# An antibody Fv against a clostridial nucleotidyl transferase domain

Target, a polymerase nucleotidyl transferase domain-containing protein from Clostridia (possibly one domain of it): MNVNEVIEKAAALCRKYSAKEIILFGSRAKGTETERSDIDIAVSGVQDFGQLEEEIDALPTLYTVDLVNIDTCGNQLLKEDIEKYGRKI

Starting antibody Fv: VH: QVQLVQSGAEVKKPGSSVKVSCKASGGIRVSSRSSWVRQAPGQGLEYLGYINSVDGEANYNEKFKGRVTITADKSTSTAYMELSSLRSEDTAVYYCARRAKEEEEEVTVMYVWGQGTMVTVSS VL: DVVMTQSPLSLPVTLGQPASISCRSSQSYVLPDGESSLNWFQQRPGQSPRRLIYKASNRDSGVPDRFSGSGSGTDFTLKISRVEAEDVGVYYCMQLRNSQYTFGQGTKLEIK

Modelled complex:
């Protein structure tokens, strides 16, 4: 799978779990990514985040897909990065 | 091949704390989520919690009432579990678990466990 | 809270014969796609646990096809079509729900 296919599958999983917002962030949202950069996705409104994490974690890809729950995130710098550079997907 | 390496066995007194480490090694690709499970001698498996290394957020089994703290260091691919106010019933083998991913012709996903860390609590 | 109940807790089996282990969840949990968040683990004597089955019926990588999982809702079954000596150990079901992993009590499989 190429990176865009992985992002699309991850977003589909987020929608499967009724995510209210699905936001690409990090280097890929800033345009500073390399081919091997992580895929950073933030979500809100997910009813069973733990199970969504399990399914994201299980995707058959060597890309690292990092999933963040905006609703419970206590990392202020990360929240600011998501708000400033995040792209809804 | 070797996947998750945990810190060595510990003997502790009641009321003290223990901190167990779990490091991904051998060049394996691991996911962001690290889970912790324990097994008392002759007993079944019991969930403690997990952490997402990206945002540092942990989720815990409520049974432990804030005695457990799980942390991670993404730069070293290491997770930590600390259990405080130890009691004799906390004597157990403590395991970490993560997904590992390998590529041959296709990407294979495996759920892998550390070797376990024996923690003995006795006076 | 979810309670996972396994039956039997002790399972002596003759080599080459089938084995069946039941797991009941106190609460039904169905994923948005209709599948179940039910896993089976094997722990051989002196070893770390190993996942066998996920989403009730899918074998994990490297798991022999004599292992199969079935069930839905609250009732799940792990089957071994022909028990081999290497299958000795304790088998656990586990459900992930609301960020909580809940294990059954375990079923000890022995060769009689």
């Amino acid at each position: 799978m190429n990176v865009n296919e992985v992002i699309e599958k991850a977003a589909a999983l987020c929608r499967k779990y009724s995510a209210k917002e699905i936001i690409l962030f990090g280097s890929r949202a800033k345009g500073t990514e390399t081919e091997r950069s992580d895929i950073d996705i933030a979500v809100s409104g997910v009813q069973d985040f733990g199970q969504l994490e399990e399914e994201i974690d299980a995707l058959p890809t060597l890309y690292t897909v990092d999933l963040v729950n905006i609703d419970t995130c206590g990392n202020q710098l990360l929240k600011e990065d998501i708000e400033k550079y995040g792209r809804k997907i | 091949q070797v996947q998750l390496v945990q810190s060595g066995a510990e003997v502790k007194k009641p009321g003290s704390s223990v901190k167990v480490s779990c490091k991904a090694s051998g060049g394996i690709r691991v996911s962001s989520r690290s889970s912790w499970v324990r097994q008392a001698p002759g007993q079944g498996l019991e969930y403690l919690g997990y952490i997402n290394s990206v945002d540092g957020e942990a989720n815990y089994n409520e049974k432990f009432k804030g005695r457990v703290t799980i942390t991670a260091d993404k730069s070293t691919s290491t997770a930590y579990m600390e259990l405080s106010s130890l009691r004799s019933e906390d004597t157990a083998v403590y395991y970490c678990a993560r997904r590992a991913k390998e590529e041959e012709e296709e990407v294979t996903v495996m759920y892998v466990w550390g070797q376990g860390t024996m923690v003995t609590v006795s006076s | 809270d979810v309670v996972m109940t396994q039956s039997p807790l002790s399972l002596p089996v003759t080599l080459g014969q089938p084995a069946s282990i039941s797991c009941r969840s106190s609460q039904s949990y169905v994923l948005p796609d209709g599948e179940s968040s039910l896993n089976w683990f094997q722990q051989r004597p002196g070893q770390s646990p190993r996942r066998l089955i996920y989403k009730a019926s899918n074998r994990d990588s490297g798991v022999p096809d004599r292992f199969s999982g079935s069930g839905s809702g609250t009732d799940f079954t792990l089957k071994i079509s022909r028990v081999e000596a290497e299958d000795v150990g304790v088998y656990y079901c586990m459900q992930l729900r609301n960020s909580q992993y809940t294990f059954g009590q375990g079923t000890k499989l022995e060769i009689k």

Binder residues are marked HC for the heavy chain or LC for the light chain, and unmarked residues belong to the target. Numbering is sequential along each chain, rather than by an antibody scheme. All structures, and all gains, losses and ties in binding, are computational estimates rather than measurements.

The site centres on a target helix bearing Gln51 and the acidic Glu53, Glu54, Glu55 and Asp57. The helix leads into a loop containing Pro60, Thr61 and Leu62, then a strand containing Asp66 and Val68, and then a loop at Thr72 and Cys73. Lys16 and Tyr17 lie on another helix. In the starting design, both chains meet the acidic helix, while CDR-H3 covers the Pro60 loop, CDR-H2 lies against the strand, and CDR-L1 reaches Lys16. Each round edits the working design, the best one so far.

Round 1. The LC Asp33Glu variant, in CDR-L1, is predicted to bind on par with the starting design, which stays in place. The aspartate rests against Lys16 and forms a salt bridge with it, but lies near the like-charged Glu55. The longer glutamate keeps only the packing, and LC Glu35 takes over both the bridge and the proximity to Glu55. The balance of charges therefore seems little changed.

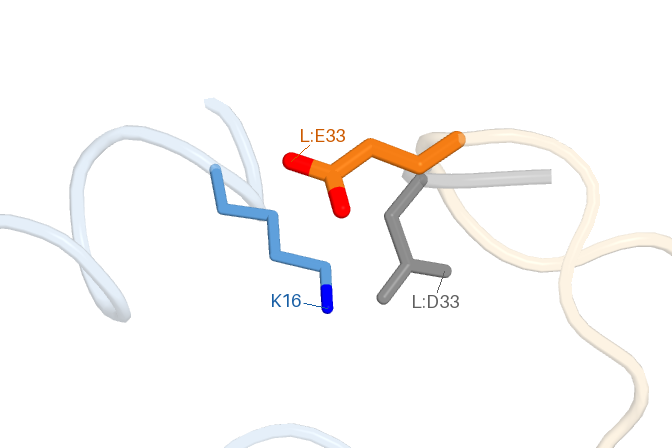
LC Asp33Glu beside Lys16, with the old side chain in gray, the new one in orange and the target in blue. Throughout, dashed lines are the polar contacts of just the one model drawn; the text follows the consensus of the predictions, so the two can differ.

Round 2. Per the model, HC Glu57Ser, in CDR-H2, probably leaves recognition of the target intact. The glutamate lies against Cys73 and hydrogen bonds to the Gly74 backbone, whereas the short serine only grazes Thr72. The tie suggests that the glutamate's contacts bring little net benefit. The edit is not kept.

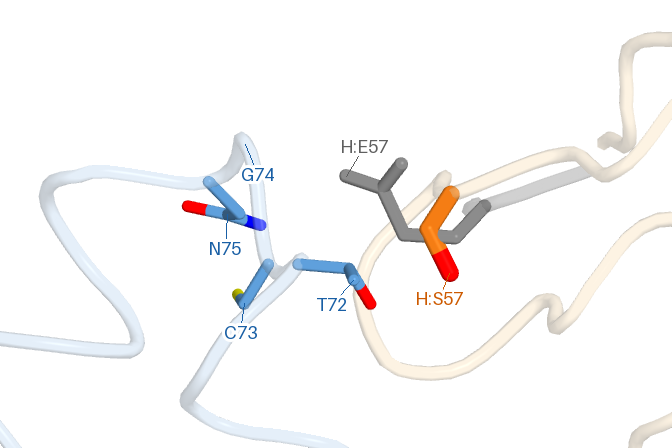
HC Glu57Ser with target residues Thr72, Cys73, Gly74 and Asn75.

Round 3. For HC Tyr50Pro, in CDR-H2, the model expects binding to hold. The tyrosine hydrogen bonds to Glu53, while proline makes no lasting contact. Elsewhere, HC Arg33 gains packing with Asp57 but loses its bond to the Gly50 backbone, and HC Asp55 meets Cys73. LC Pro32 comes away from Lys16, and LC Leu96 from Glu54. These shifts may offset one another, and the tyrosine stays.

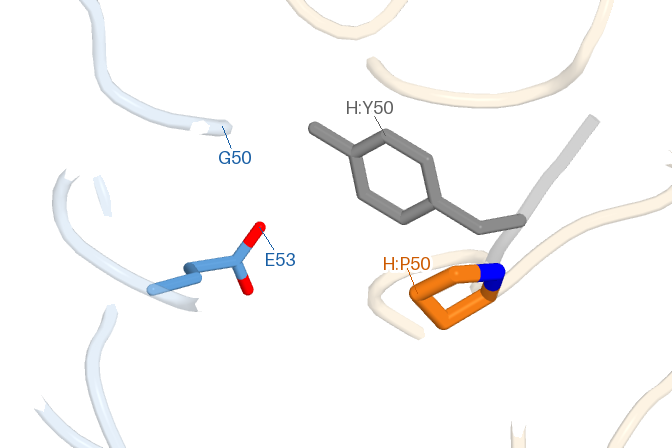
HC Tyr50Pro with target residues Gly50 and Glu53.

Round 4. The LC Tyr101His variant, in CDR-L3, is expected to bind about as well as the working design and is set aside. The tyrosine hydrogen bonds to Glu54, which the shorter histidine scarcely reaches. That carboxylate also pairs with HC Arg33 and HC Arg99, which may make the bond dispensable.

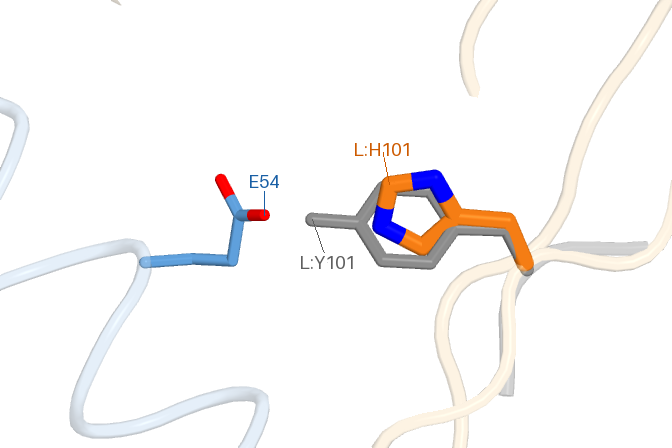
LC Tyr101His beside target Glu54.

Round 5. HC Val54Ile, in CDR-H2, probably preserves recognition, according to the model. Valine sits against Asp66 and Val68 on the target strand. Isoleucine, also branched but one carbon larger, keeps only the Asp66 contact. The added bulk appears to find no useful surface, and valine is retained.

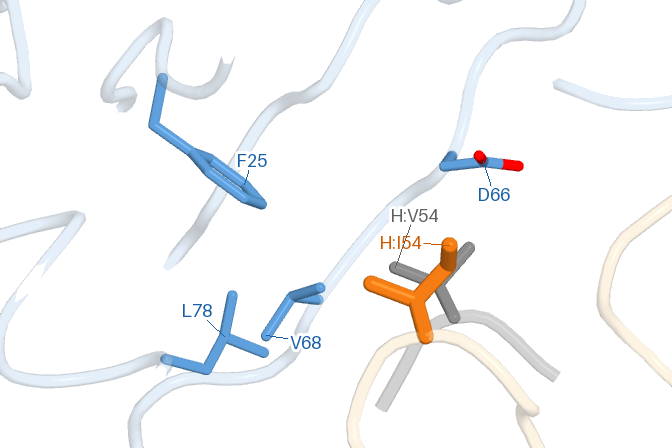
HC Val54Ile with target residues Phe25, Asp66, Val68 and Leu78.

Round 6. For LC Tyr101Val, predicted binding holds level, and the edit is not adopted. Valine has neither ring nor hydroxyl, and it gives up the Glu54 hydrogen bond without finding another partner. Elsewhere, HC Lys101 gains a bond to the Thr61 backbone. Together with round 4, this suggests that the interface depends little on this tyrosine.

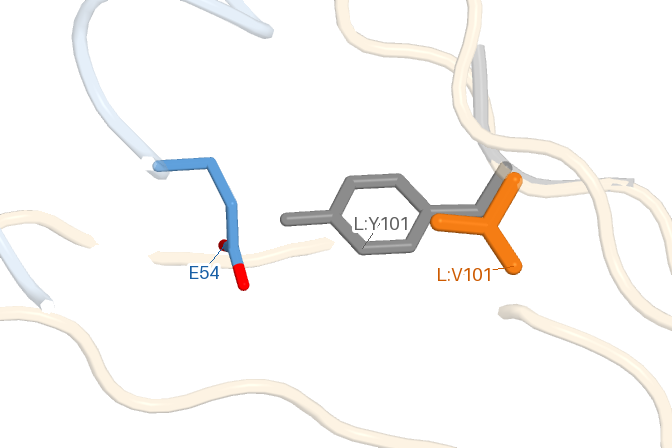
LC Tyr101Val beside target Glu54.

Round 7. The HC Val107His variant, in CDR-H3, is predicted to match the working design. Valine makes close contact along Pro60, Thr61 and Leu62, whereas the more polar histidine rests only on Pro60. HC Lys101 again bonds to the Thr61 backbone, possibly compensating for the reduced packing. Valine stays.

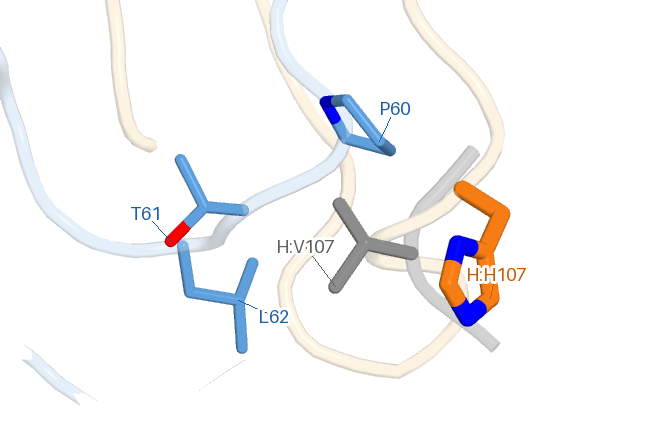
HC Val107His with target residues Pro60, Thr61 and Leu62.

Round 8. Per the model, HC Val109Met, also in CDR-H3, probably leaves recognition unchanged. Valine touches Ala58 at the end of the acidic helix, but the longer, more flexible methionine settles on no target residue. The lost contact appears to be a minor one, and the edit is dropped.

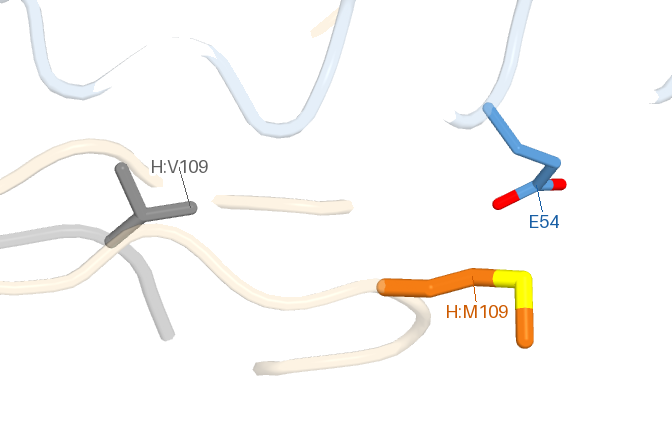
HC Val109Met near target Glu54, with the old binder superimposed on the new pose.

Round 9. For LC Leu31Ile, in CDR-L1, the model expects binding to stay about the same. Both isomers lie against Gln51, so moving the branch point preserves the contact along with the side chain's size and nonpolar character. The working design keeps leucine.

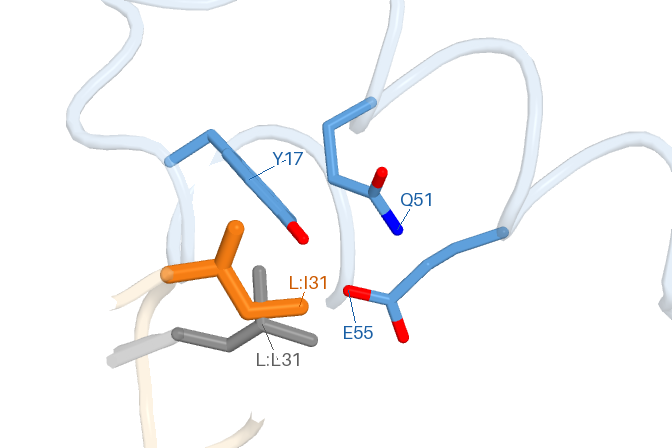
LC Leu31Ile with target residues Tyr17, Gln51 and Glu55.

Round 10. The HC Glu57Thr variant is expected to show binding on par with the working design and is not carried forward. Threonine loses the Cys73 packing and the Gly74 backbone bond, and forms nothing persistent in their place. As with serine, exchanging the acid for a small hydroxyl-bearing residue makes little computed difference.

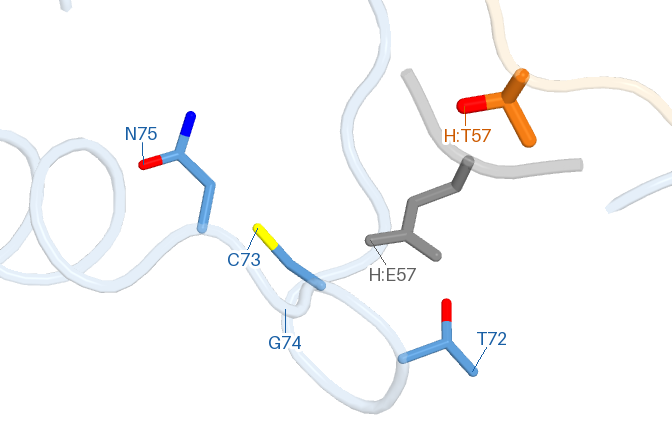
HC Glu57Thr beside the target segment from Thr72 to Asn75.

Round 11. Per the model, HC Glu57Val probably enhances recognition of the target, and it enters the working design. Valine gives up the glutamate's hold on Cys73 and Gly74 and only brushes Thr72 and Cys73. HC Tyr50 now packs against Glu53, and HC Lys101 trades a backbone bond at Asp57 for one at Thr61. HC Arg33 loses its bond to Gly50, and HC Lys74 its salt bridge to Asp38. Removing the charge cannot be the whole explanation, since serine and threonine do that too. Valine resembles threonine with a methyl in place of the hydroxyl, so a nonpolar group may suit this edge of the site, although the contacts do not clearly explain the gain.

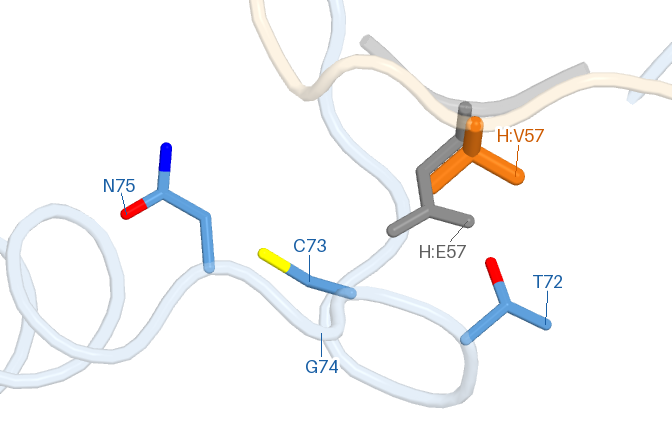
HC Glu57Val with target residues Thr72, Cys73, Gly74 and Asn75.

Round 12. For HC Glu102Ile, in CDR-H3, the model expects binding to hold at the new level. The glutamate only skims Leu62, and isoleucine has no stable partner. A position so loosely engaged seems to gain nothing from becoming hydrophobic, and the edit is left out.

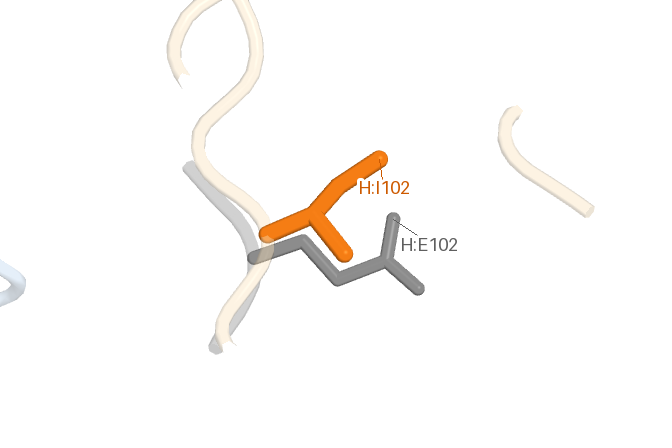
HC Glu102Ile, with no target residue near enough to be drawn.

Round 13. The LC Tyr101Phe variant is predicted to bind much like the working design and is not retained. Removing just the hydroxyl eliminates the hydrogen bond and leaves the ring in marginal contact with Glu54. This is the most direct test of that bond, and it agrees with the histidine and valine results.

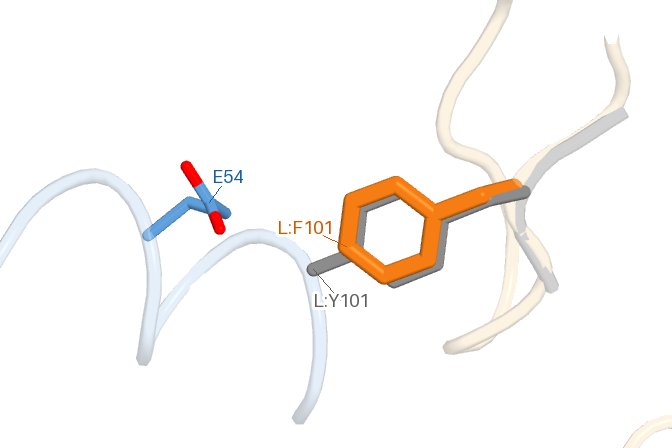
LC Tyr101Phe beside target Glu54.

Round 14. According to the model, LC Pro32Asp, in CDR-L1, probably impairs recognition, so proline stays. Its ring lies against Lys16 and Tyr17, and aspartate replaces that packing with a salt bridge to Lys16. The hydrogen bonds from LC Ser37 to Gln51 and from LC Ser99 to the Gly50 backbone disappear, as does the packing of HC Tyr50 against Glu53. In return, HC Arg33 regains Gly50, and HC Arg99 and HC Lys101 regain polar contacts with Asp57. Proline's fit and its restraint of the loop may be worth more than the added charge pair.

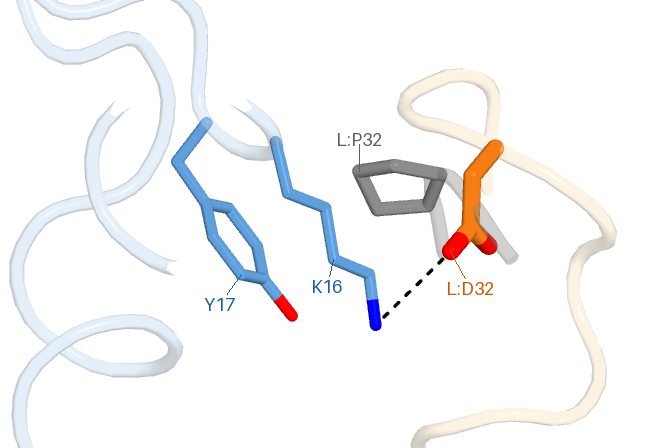
LC Pro32Asp with target residues Lys16 and Tyr17.

Round 15. For LC Leu31Ile, now made alongside HC Val57, binding is again expected to hold. Either side chain rests against Gln51. Nearby, LC Glu35 gains a salt bridge to Lys16 and replaces LC Asp33 as the acid close to Glu55, so the repulsion seems merely to move. Leucine remains.

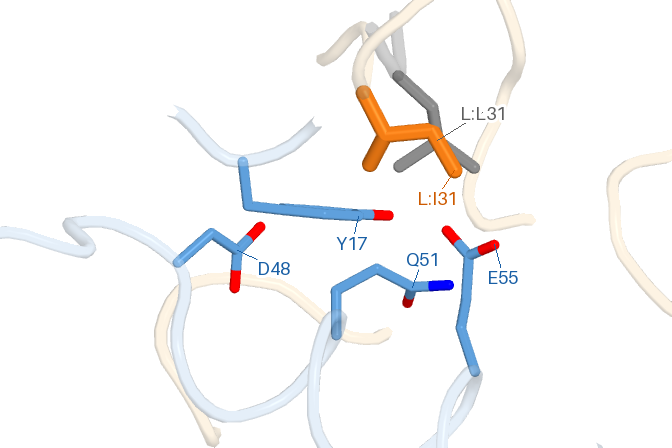
LC Leu31Ile with target residues Tyr17, Asp48, Gln51 and Glu55.

Round 16. The HC Arg33Asn variant, in CDR-H1, is predicted to bind more weakly than the working design and is rejected. Here the arginine stretches across Glu53 and Glu54 and forms salt bridges with Glu54 and Asp57. The short, neutral asparagine offers only a hydrogen bond to Glu53. HC Lys101 recovers its bond to the Asp57 backbone and LC Lys55 packs against Glu55, but these apparently cannot replace a long cation on the acidic helix.

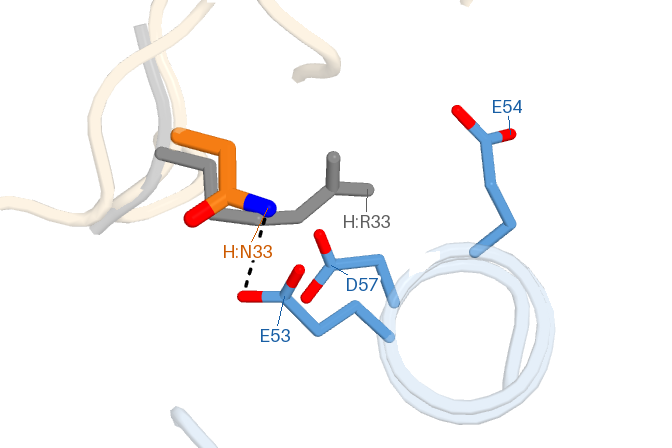
HC Arg33Asn with target residues Glu53, Glu54 and Asp57.

Round 17. Per the model, HC Arg99Tyr, in CDR-H3, probably improves recognition, and it joins the working design. The arginine forms a salt bridge with Glu54 and lies against Asp57 and Ala58. Tyrosine hydrogen bonds to Glu54 and packs against both Glu54 and Asp57. In addition, HC Lys74 regains its bridge to Asp38, HC Lys101 bonds to the Asp57 backbone, and HC Val109 reaches Pro60. A rigid ring with a polar tip may seat the loop better while still satisfying the carboxylate.

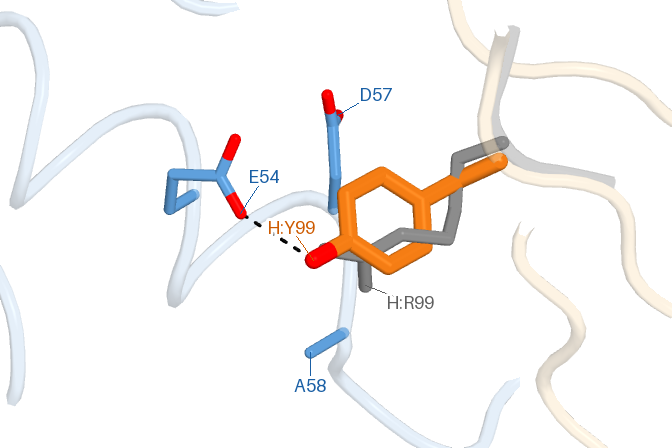
HC Arg99Tyr with target residues Glu54, Asp57 and Ala58.

Round 18. For HC Thr108Val, in CDR-H3, the model expects no appreciable change in binding. The side chains are similar in shape and neither keeps contact with the target, which plausibly explains the tie. Threonine is retained.

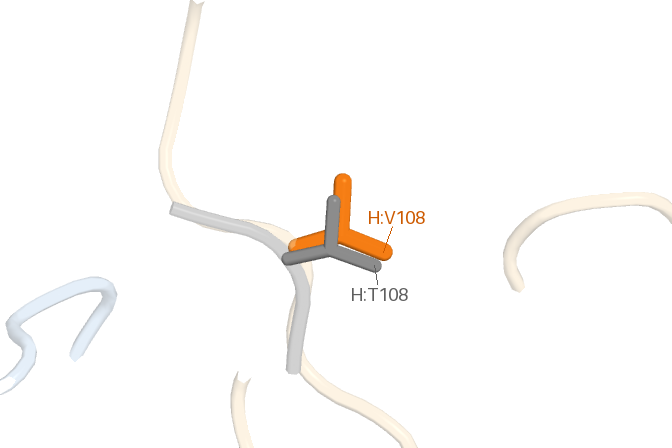
HC Thr108Val, with no target residue close enough to show.

The best design overall carries HC Glu57Val and HC Arg99Tyr: VH: QVQLVQSGAEVKKPGSSVKVSCKASGGIRVSSRSSWVRQAPGQGLEYLGYINSVDGVANYNEKFKGRVTITADKSTSTAYMELSSLRSEDTAVYYCARYAKEEEEEVTVMYVWGQGTMVTVSS VL: DVVMTQSPLSLPVTLGQPASISCRSSQSYVLPDGESSLNWFQQRPGQSPRRLIYKASNRDSGVPDRFSGSGSGTDFTLKISRVEAEDVGVYYCMQLRNSQYTFGQGTKLEIK

It is predicted to bind far better than the starting design, and its interface is modelled with confidence.

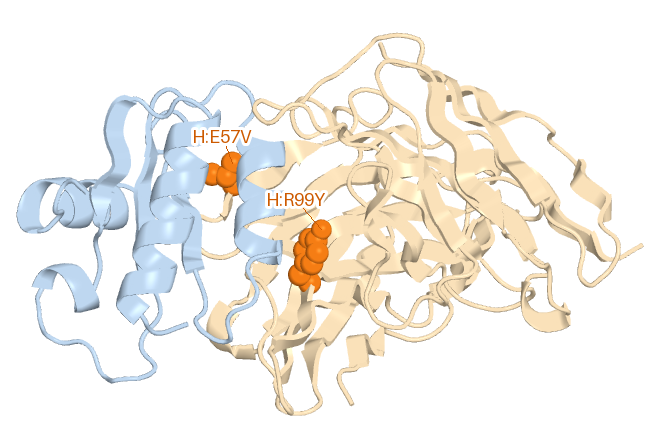
The final complex, with the target in pale blue, the binder in pale orange, and HC Val57 and HC Tyr99 as orange spheres.

The predictions favor a mixture of charge and packing on the acidic helix. They support a long cation, HC Arg33, pairing with Glu54 and Asp57, together with an aromatic hydrogen-bond donor, HC Tyr99, against the same residues. Toward the edges, they favor the compact ring of LC Pro32 against Lys16 and Tyr17, and the small, nonpolar HC Val57 near Thr72 and Cys73.

Other modelled contacts complete the interface but are not tested by edits. HC Asn52 hydrogen bonds to Glu53 and the Leu67 backbone, and the framework residue HC Lys74 pairs with Asp38 and Asp66. HC Arg29 and HC Lys101 bond to backbone in and around the Pro60 loop, while LC Tyr29 and LC Asn98 engage Asp48.

The predictions argue against a short, neutral replacement for HC Arg33, and against trading the packing of LC Pro32 for a salt bridge. LC Tyr101 tolerates several replacements without benefit, and conservative exchanges at HC Val54 and LC Leu31 likewise bring no computed gain. Even on this acidic surface, charge pairing is best judged one position at a time, since the model prefers to keep one arginine on the helix and to replace the other.